The site on this Mycobacteriaceae regulator of polyketide synthase expression poses a mixed chemical problem. It is mostly helical, with exposed tyrosines and small hydroxyl side chains lying among arginines and glutamates, so a binder has to cover aromatic surface while accommodating charges of both signs.

Target sequence: MLGKAYGPDRLHDLVHPGIVGLIEQRRDDLLRTLETYLANGGDVRRTSEELFLHRSTLYYRLEKLTEAVGGDLSDGETRFELMLSLRLARLAGLYHPDSTDV

Starting antibody Fv: VH: QVQLVESGGGVVQPGRSLRLSCAASGFTFSDYFMHWVRQAPGKGLEWVAVITVKGLVKYYTDSVKGRFTISRDNSKNTLYLQMNTLRAEDTAVYYCARDPFTEEDKKEFAMDVWGKGTTVTVSS VL: DIQMTQSPSSLSASVGDRVTITCRASQSISSKLNWYQQKPGKAPKLLIYAASSLQSGVPSRFSGSGSGTDFTLTISSLQPEDFATYYCQQVYDEPLTFGGGTKVEIK

A model of the two together, with the target as the first chain:
């Protein structure tokens, strides 16, 4: 039995189901990729450079992320919901990117 | 034999819509990025759009964003371009092209096979 | 958007001549540049990718060079079948812009 320690039930209800799925699969690589991609406004070249990835690897990951989310990563409403979910997951201790807040 | 064949071009009035198709044969279609490139009469090449292997990530030139949608059906080996709100400046020959997009060969966005083109004319 | 300036816009040359076409990017694009050949009434054909890599099936008289902002396509000995328009394309950043083309006419 693996119950994750979420914050209050309200936080769990606010996290996008695709993000919950990636957390449960321990796909921190994809979660970090998604967060960086969204923070760069969907700029593939900047994202691949920041993550030290070849562009082909980033495109592969973006397709995997699109499958996991079930939506278009270029859609503004989708981007907002996903970024909110990543922030909530970080606050709840469910996701720990290897990055520094400055 | 590797082949791409476009269809669906025609003469339409401004503001109308058209859907282009590109039928692929002779290769594993789902392994390739696909592009649309257009060429206005007497003018040079203009890149229009790209779509990734599963069809889930897409990029467009600025002049067509919000009006054109690139898509693919890998079960039918077919690429599509839905063109809405057509304008006179969209008049061109439209080519589809495949792109192996491999990191090992540095062959990123190299359109190695092209279709014959289909002509779209937007006039009142 | 990255602008690609191609020169000359046209040229005339004789069979056997060495022909040089240049392409300049408005910013550094590393070596992310492709060259295409287009004959009248036909679709473009890939000649060179990654600035200097020769596409399979393309004659060795074609070569590409350059990096950063300045790029060159060279035809070492022009043949009658090389009558065409040549385009460069930057593939560094979307939109993947083409140069204006260079029309090569054979005297």
């Amino acid at each position: 039995m693996l119950g994750k320690a979420y914050g209050p039930d309200r936080l769990h209800d606010l996290v996008h189901p695709g993000i919950v799925g990636l957390i449960e699969q321990r796909r921190d690589d994809l979660l970090r990729t998604l967060e960086t991609y969204l923070a760069n406004g969907g700029d593939v070249r900047r994202t691949s450079e920041e993550l030290f990835l070849h562009r082909s690897t980033l495109y592969y990951r973006l397709e995997k992320l699109t499958e996991a989310v079930g939506g278009d990563l270029s859609d503004g409403e989708t981007r907002f919901e996903l970024m909110l979910s990543l922030r909530l997951a970080r606050l709840a201790g469910l996701y720990h990117p290897d990055s520094t807040d400055v | 034999q590797v082949q791409l064949v476009e269809s669906g071009g025609g003469v339409v009035q401004p503001g109308r819509s058209l859907r282009l198709s590109c039928a692929a044969s002779g290769f594993t279609f789902s392994d390739y990025f696909m592009h649309w490139v257009r060429q206005a009469p007497g003018k040079g090449l203009e890149w229009v759009a790209v779509i990734t292997v599963k069809g889930l990530v897409k990029y467009y030139t600025d002049s067509v964003k919000g009006r054109f949608t690139i898509s693919r059906d890998n079960s039918k080996n077919t690429l599509y371009l839905q063109m809405n709100t057509l304008r006179a400046e969209d008049t061109a020959v439209y080519y589809c092209a495949r792109d192996p997009f491999t990191e090992e060969d540095k062959k990123e966005f190299a359109m190695d096979v092209w279709g014959k083109g289909t002509t779209v004319t937007v006039s009142s | 958007d990255i602008q690609m300036t191609q020169s000359p816009s046209s040229l005339s040359a004789s069979v056997g001549d060495r022909v040089t076409i240049t392409c300049r990017a408005s910013q550094s694009i590393s070596s992310k540049l492709n060259w295409y050949q287009q004959k009248p009434g036909k679709a473009p054909k890939l000649l060179i990718y990654a600035a200097s890599s020769l596409q399979s099936g393309v004659p060795s008289r074609f070569s590409g060079s350059g990096s950063g902002t300045d790029f060159t396509l060279t035809i070492s000995s022009l043949q009658p079948e090389d009558f065409a328009t040549y385009y460069c394309q930057q593939v560094y950043d979307e939109p993947l812009t083409f140069g204006g083309g260079t029309k090569v006419e054979i005297k």

Numbering is sequential along each chain and follows no antibody scheme. Every structure and binding outcome here comes from computation, and none from experiment.

## Variant 1: CDR-H2

The substitutions are heavy-chain V53→H + L56→R. The valine only grazes target E63, while the leucine hydrogen-bonds to it through the backbone and lies against target E63, T66 and E67.

The pair is predicted to weaken binding greatly, so the starting design stays. No reliable pose emerges, which leaves the cause open, but placing arginine near glutamates is evidently no guarantee of a gain.

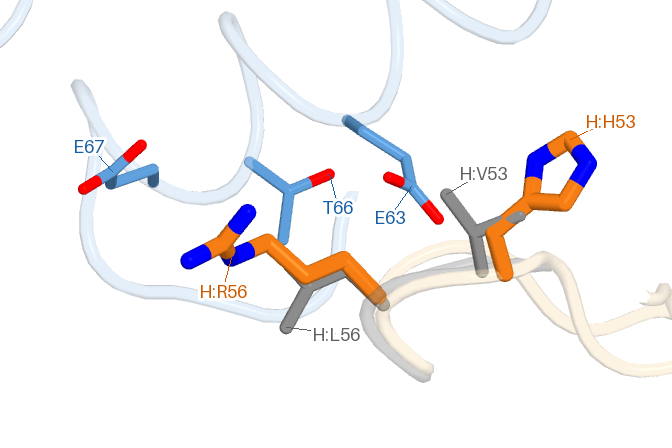
Heavy-chain V53→H + L56→R near target E63, T66 and E67, with old side chains gray, new ones orange and target residues blue. These views use one predicted model apiece and draw its polar contacts as dashes; the text goes by what most predictions agree on, which may be fewer bonds.

## Variant 2: CDR-H2 and CDR-L1

Heavy-chain V53→L + light-chain K32→Y replaces the same valine and a lysine that has no steady contact with the target.

A predicted gain makes this the running best. The leucine still only brushes target E63, but the tyrosine rests against target R45. Target R55 gains contacts with heavy-chain E108 and F109 and the backbone of light-chain V91, while light-chain D93 and E94 lose salt bridges. An aromatic ring probably suits this arginine-rich patch better than a positive charge, though neither substitution is tested alone.

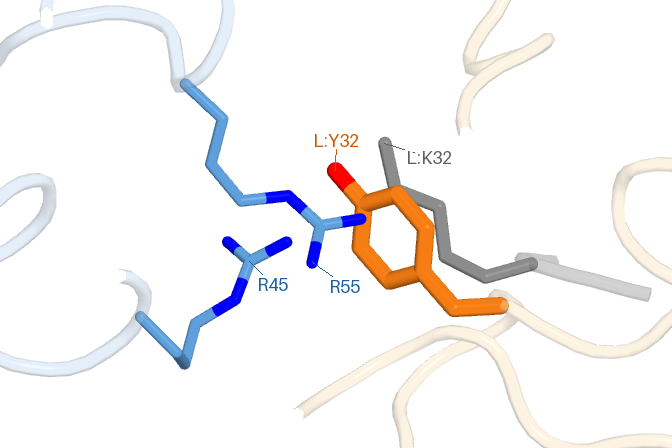
Light-chain K32→Y with target R45 and R55.

## Variant 3: CDR-H3

Heavy-chain F109→L exchanges a ring lying against target R55 and Y59 for a smaller, branched side chain.

This is predicted to strengthen binding and is carried forward. Leucine keeps both contacts and adds target S56. Nearby, heavy-chain F33 also reaches S56, and heavy-chain L53 engages target Y60 and E63, although heavy-chain Y59 loses its hydrogen bonds and heavy-chain F101 leaves target R55. The smaller residue may let the neighbouring loops settle more closely against the helix.

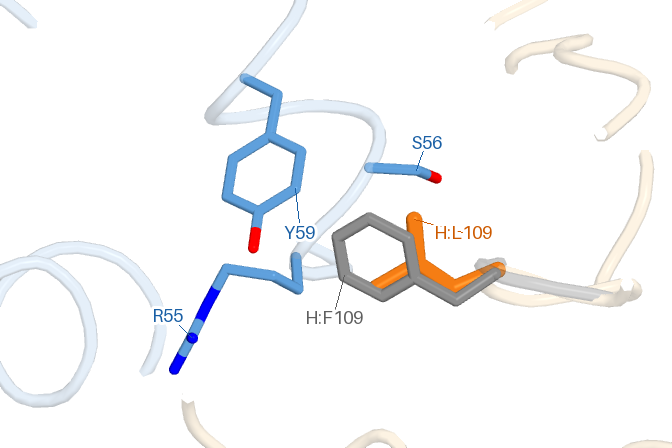
Heavy-chain F109→L with target R55, S56 and Y59, the old binder laid onto the new pose.

## Variant 4: CDR-H2 and CDR-H3

In heavy-chain Y59→F + E103→H, the outgoing tyrosine touches target V44 and Y59, and the glutamate skims target Y60.

Predicted binding is essentially unchanged, and the running best stands. Phenylalanine keeps the tyrosine's contacts, and histidine leans on target Y60. The hydroxyl seems dispensable, which fits the loss of its hydrogen bonds in variant 3.

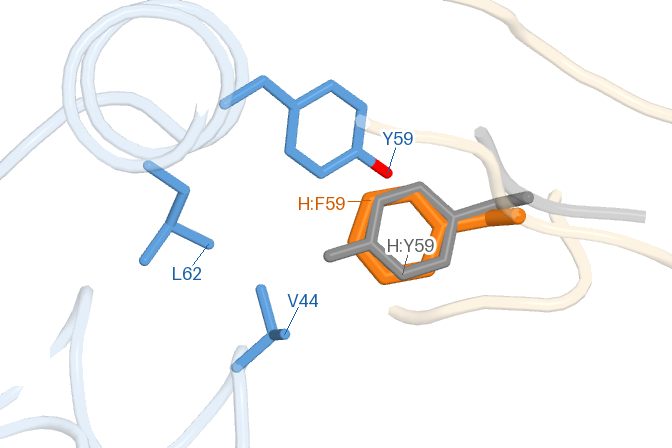
Heavy-chain Y59→F with target V44, Y59 and L62.

## Variant 5: CDR-H1 and CDR-H3

Heavy-chain F33→T + F101→H alters two rings. The first touches target S56, Y59 and Y60, and the second target S56, T57 and Y60.

The result is a large predicted loss, and both are dropped. Threonine makes no lasting contact, while histidine retains target Y60 and hydrogen-bonds to the S56 backbone. That bond probably cannot repay the lost nonpolar cover.

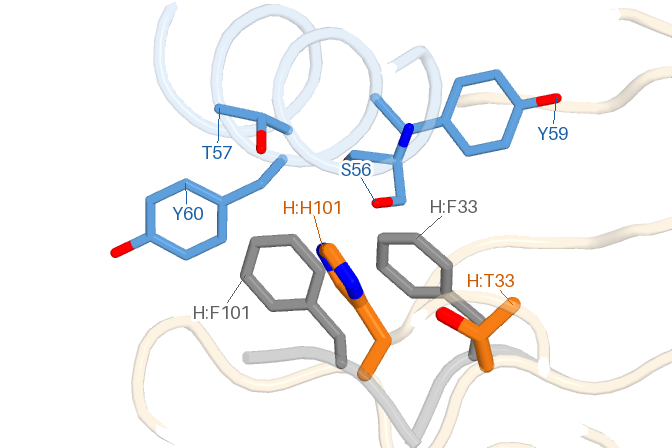
Heavy-chain F33→T + F101→H with target S56, T57, Y59 and Y60.

## Variant 6: CDR-H1 and CDR-H2

Heavy-chain F33→L + L53→I changes the ring spanning target S56, Y59 and Y60, along with a leucine that touches Y60 and bonds through its backbone to target E63.

Binding is predicted to weaken sharply, so neither is kept. The new leucine reaches only target Y59, and isoleucine keeps the backbone bond but loses Y60. Heavy-chain K54, F101 and L109 also shed contacts. Shape appears to matter here as well as hydrophobicity.

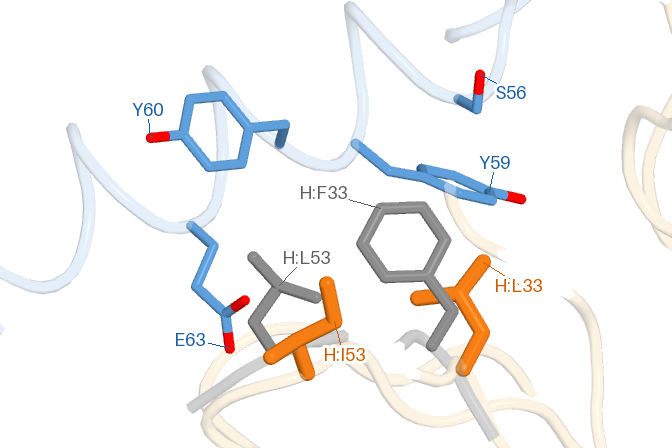
Heavy-chain F33→L + L53→I with target S56, Y59, Y60 and E63.

## Variant 7: CDR-H3

Heavy-chain K106→Q + K107→R replaces a lysine that just reaches target H54 and another with no steady partner.

The pair is predicted to strengthen binding and joins the running best. Glutamine hydrogen-bonds to target T57, and the arginine backbone to target S56. A neutral amide may suit this hydroxyl-rich spot, or the loop may simply sit better, since the arginine's bond does not involve its side chain.

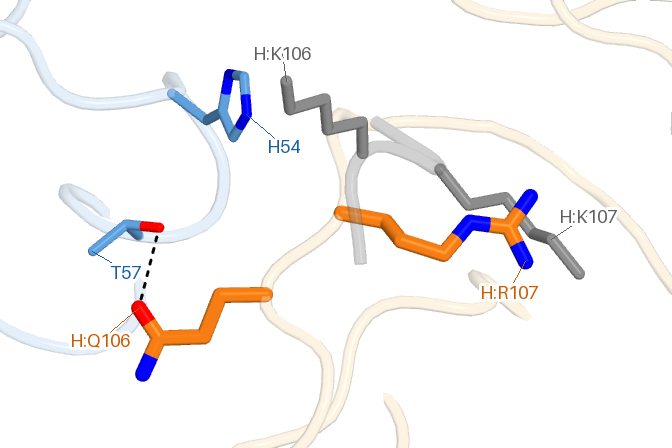
Heavy-chain K106→Q + K107→R with target H54 and T57.

## Variant 8: CDR-H1 and CDR-H2

With heavy-chain F33→K + G55→W, the ring over target S56, Y59 and Y60 changes together with a glycine whose backbone bonds to target E63.

A large predicted loss leaves the running best in place. The complex cannot be modelled with confidence, so a charge amid aromatic packing and crowding by tryptophan remain only plausible causes.

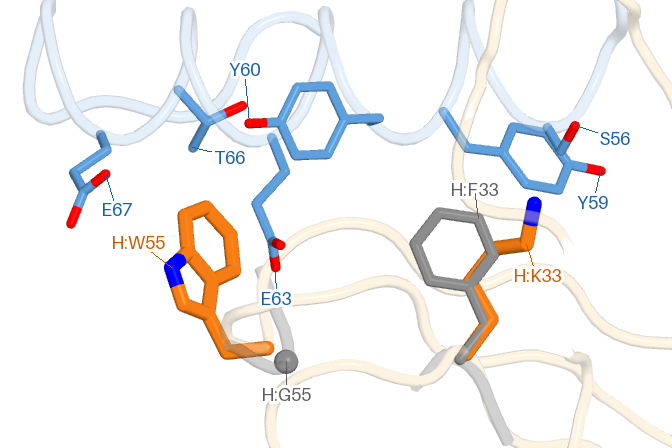
Heavy-chain F33→K + G55→W laid onto the earlier design's pose, with target S56, Y59, Y60, E63, T66 and E67.

## Variant 9: CDR-H2

Heavy-chain G55→Y + L56→K involves residues that both offer backbone hydrogen bonds to target E63. The leucine also covers target E63, T66 and E67.

This is predicted to weaken binding severely and is set aside. The backbone bonds survive, but tyrosine takes over the leucine's surface, and heavy-chain K54 loses its salt bridge to target E67. The ring may displace that lysine, and the new lysine forms no replacement bridge.

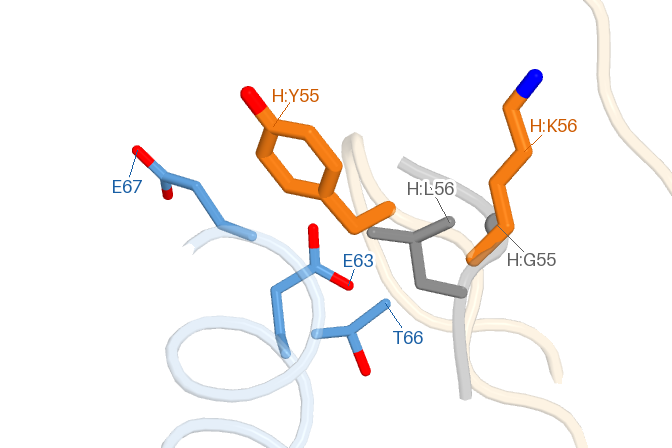
Heavy-chain G55→Y + L56→K with target E63, T66 and E67, the old binder laid onto the new pose.

## Variant 10: CDR-H3

Heavy-chain R107→K + E108→D preserves both charges. The arginine backbone bonds to target S56, while the glutamate touches target H54 and bonds to the R55 backbone.

The prediction hardly moves, and the pair is not adopted. Lysine has no steady contact, but aspartate keeps the glutamate's partners and adds hydrogen bonds to target S56. The two effects may cancel.

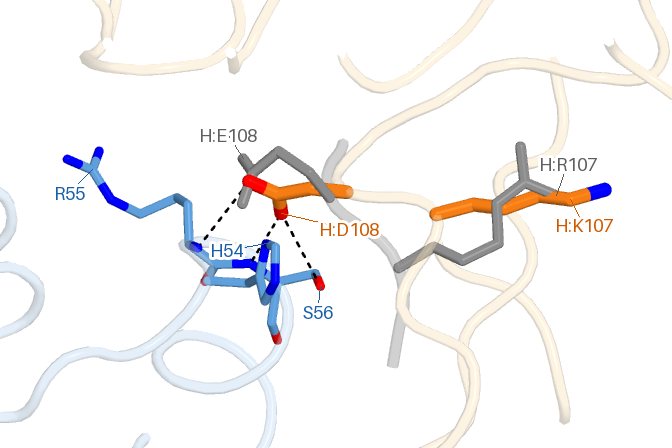
Heavy-chain R107→K + E108→D with target H54, R55 and S56.

## Variant 11: CDR-H1 and CDR-L3

Heavy-chain F33→L + light-chain Y92→K replaces the ring on target S56, Y59 and Y60 and a tyrosine that lies against target R45. That tyrosine also hydrogen-bonds to target E49 and, through its backbone, to R55.

The predicted loss is large, and the running best holds. Leucine again reaches only target Y59. Lysine keeps the backbone bond and forms a salt bridge with target E49, but gives up R45. The parallel with variant 6 casts suspicion on the leucine, though the lysine may contribute.

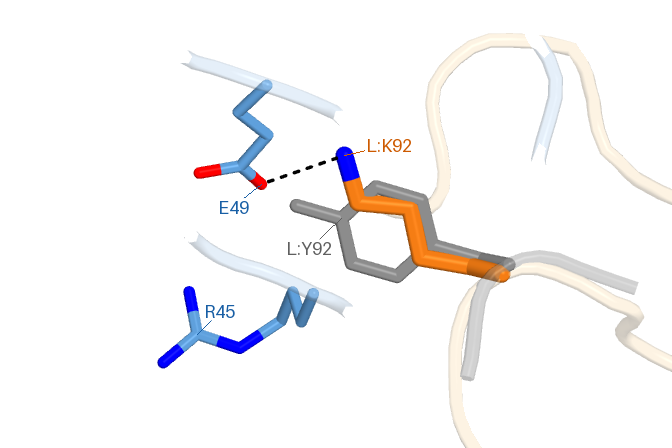
Light-chain Y92→K with target R45 and E49.

## Variant 12: CDR-H2 and CDR-L3

Heavy-chain Y59→F + light-chain V91→T changes the tyrosine against target V44 and Y59 and a valine at the fringe of target R55.

Together they give a predicted gain and become the running best. Phenylalanine touches the same residues, and threonine remains marginal, so the contacts do not explain the result. The same ring change appears in variant 4, but with a different partner and background, so neither substitution can take sole credit.

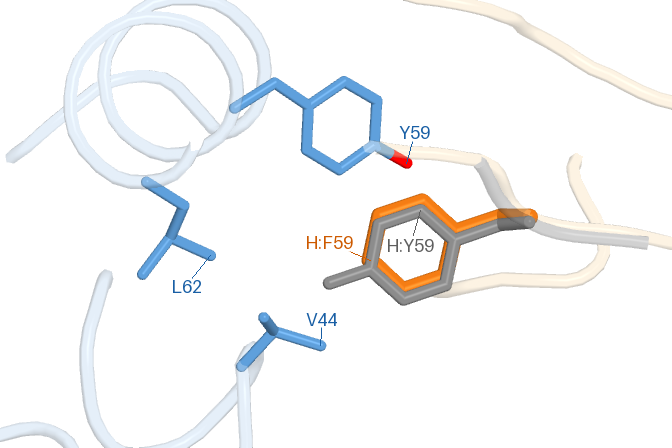
Heavy-chain Y59→F beside target V44, Y59 and L62.

## Variant 13: CDR-H2 and CDR-H3

In heavy-chain K54→Y + F101→I, the outgoing lysine lies along target E63 and forms a salt bridge with E67. The phenylalanine covers target S56, T57 and Y60.

These substitutions are predicted to weaken binding greatly and are discarded. Tyrosine holds only target E63 and isoleucine only target S56, while light-chain Y32 leaves target H54. Losing both the charge pair and the ring's reach probably outweighs gains elsewhere, including a bridge from light-chain D93 to target R45.

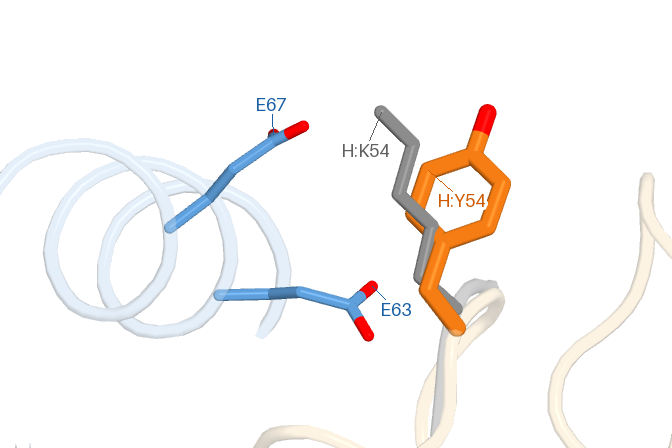
Heavy-chain K54→Y with target E63 and E67.

## Variant 14: CDR-H2 and CDR-H3

Heavy-chain T52→N + Q106→L replaces a threonine that touches target Y59 and hydrogen-bonds to E63, and the glutamine bonded to target T57.

A large predicted loss follows, and neither is retained. There is no trustworthy pose to inspect. Leucine cannot make a side-chain hydrogen bond and asparagine may fit poorly in the threonine's place, but either explanation is conjecture.

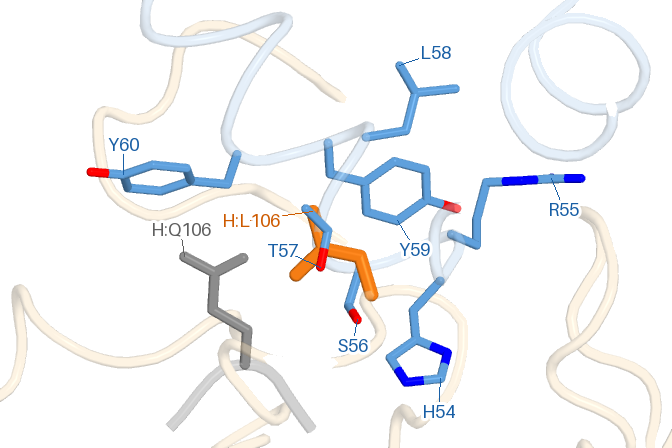
Heavy-chain Q106→L laid onto the earlier design's pose, with target H54 through Y60.

## Variant 15: CDR-H2

Heavy-chain G55→S + V57→G changes the glycine bonded to target E63 and a valine resting on target L62 and E63.

Predicted binding weakens greatly, so the running best remains. Serine keeps the backbone bond, but the new glycine scarcely reaches the target. The pose shifts, and heavy-chain F33 and V50 lose target Y59. The valine may brace the loop, or position 55 may need glycine's backbone freedom.

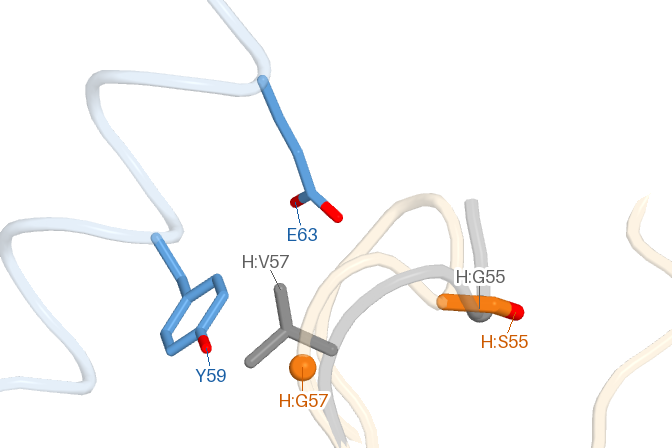
Heavy-chain G55→S + V57→G with target Y59 and E63, the old binder laid onto the new pose.

## Variant 16: CDR-H2 and CDR-H3

Heavy-chain K54→R + E103→M replaces the lysine bridging to target E67 and a glutamate that now touches and hydrogen-bonds to target Y60.

The outcome is a predicted loss, and the pair is dropped. Arginine keeps the salt bridge but no longer lies against E67, and methionine touches Y60 without the hydrogen bond. Light-chain Y32 also loses packing against target H54. The preserved charge pair may help explain why the loss is milder than in variant 13.

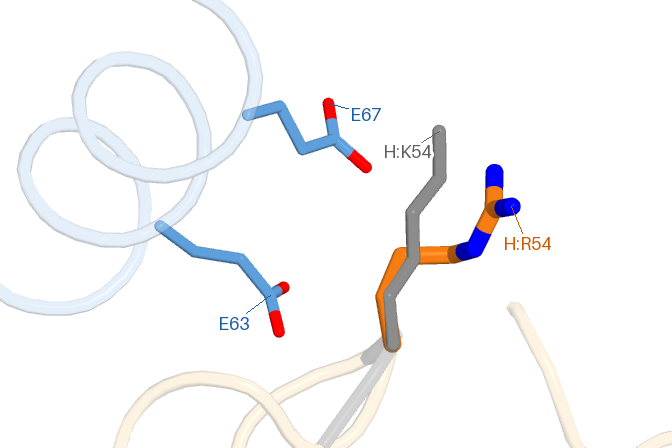
Heavy-chain K54→R with target E63 and E67.

## The resulting design

The overall best is variant 12, with a confidently modelled interface and a large predicted gain over the start. It carries heavy-chain V53→L + Y59→F + K106→Q + K107→R + F109→L and light-chain K32→Y + V91→T.

Final sequence: VH: QVQLVESGGGVVQPGRSLRLSCAASGFTFSDYFMHWVRQAPGKGLEWVAVITLKGLVKFYTDSVKGRFTISRDNSKNTLYLQMNTLRAEDTAVYYCARDPFTEEDQRELAMDVWGKGTTVTVSS VL: DIQMTQSPSSLSASVGDRVTITCRASQSISSYLNWYQQKPGKAPKLLIYAASSLQSGVPSRFSGSGSGTDFTLTISSLQPEDFATYYCQQTYDEPLTFGGGTKVEIK

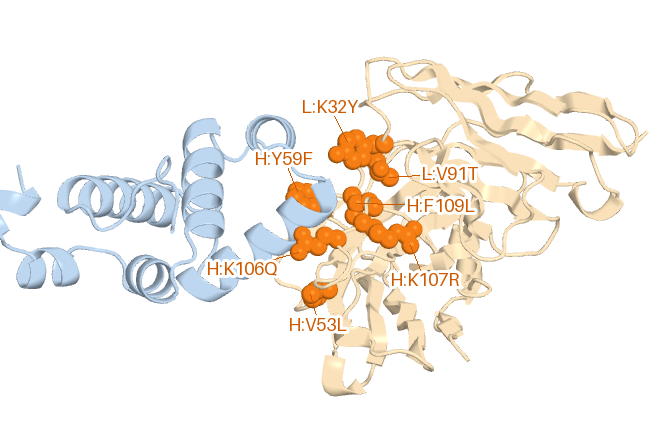
The whole final complex, with the target pale blue, the binder pale orange and side chains that differ from the start as orange spheres.

## What this target wants

The predictions favor aromatic cover over target S56, T57, Y59 and Y60, supplied by heavy-chain F33 and F101. Beside them they favor leucine over phenylalanine at heavy-chain 109, the only substitution tested alone. Around target E63 they favor hydrogen bonds from heavy-chain T52 and the backbone of residues 53 to 56, with K54 pairing with target E67, glycine at heavy-chain 55 and aliphatic side chains at 56 and 57.

At the polar margins, the favored design has hydrogen-bonding side chains at heavy-chain 103 and 106, tyrosines at light-chain 32 and 92, and acidic light-chain 93 and 94 facing target R55. The paired substitutions leave individual blame uncertain, but the predictions argue against replacing the central rings with smaller or charged side chains, and against adding bulk or positive charge at heavy-chain 55 and 56, even though the target surface there is acidic.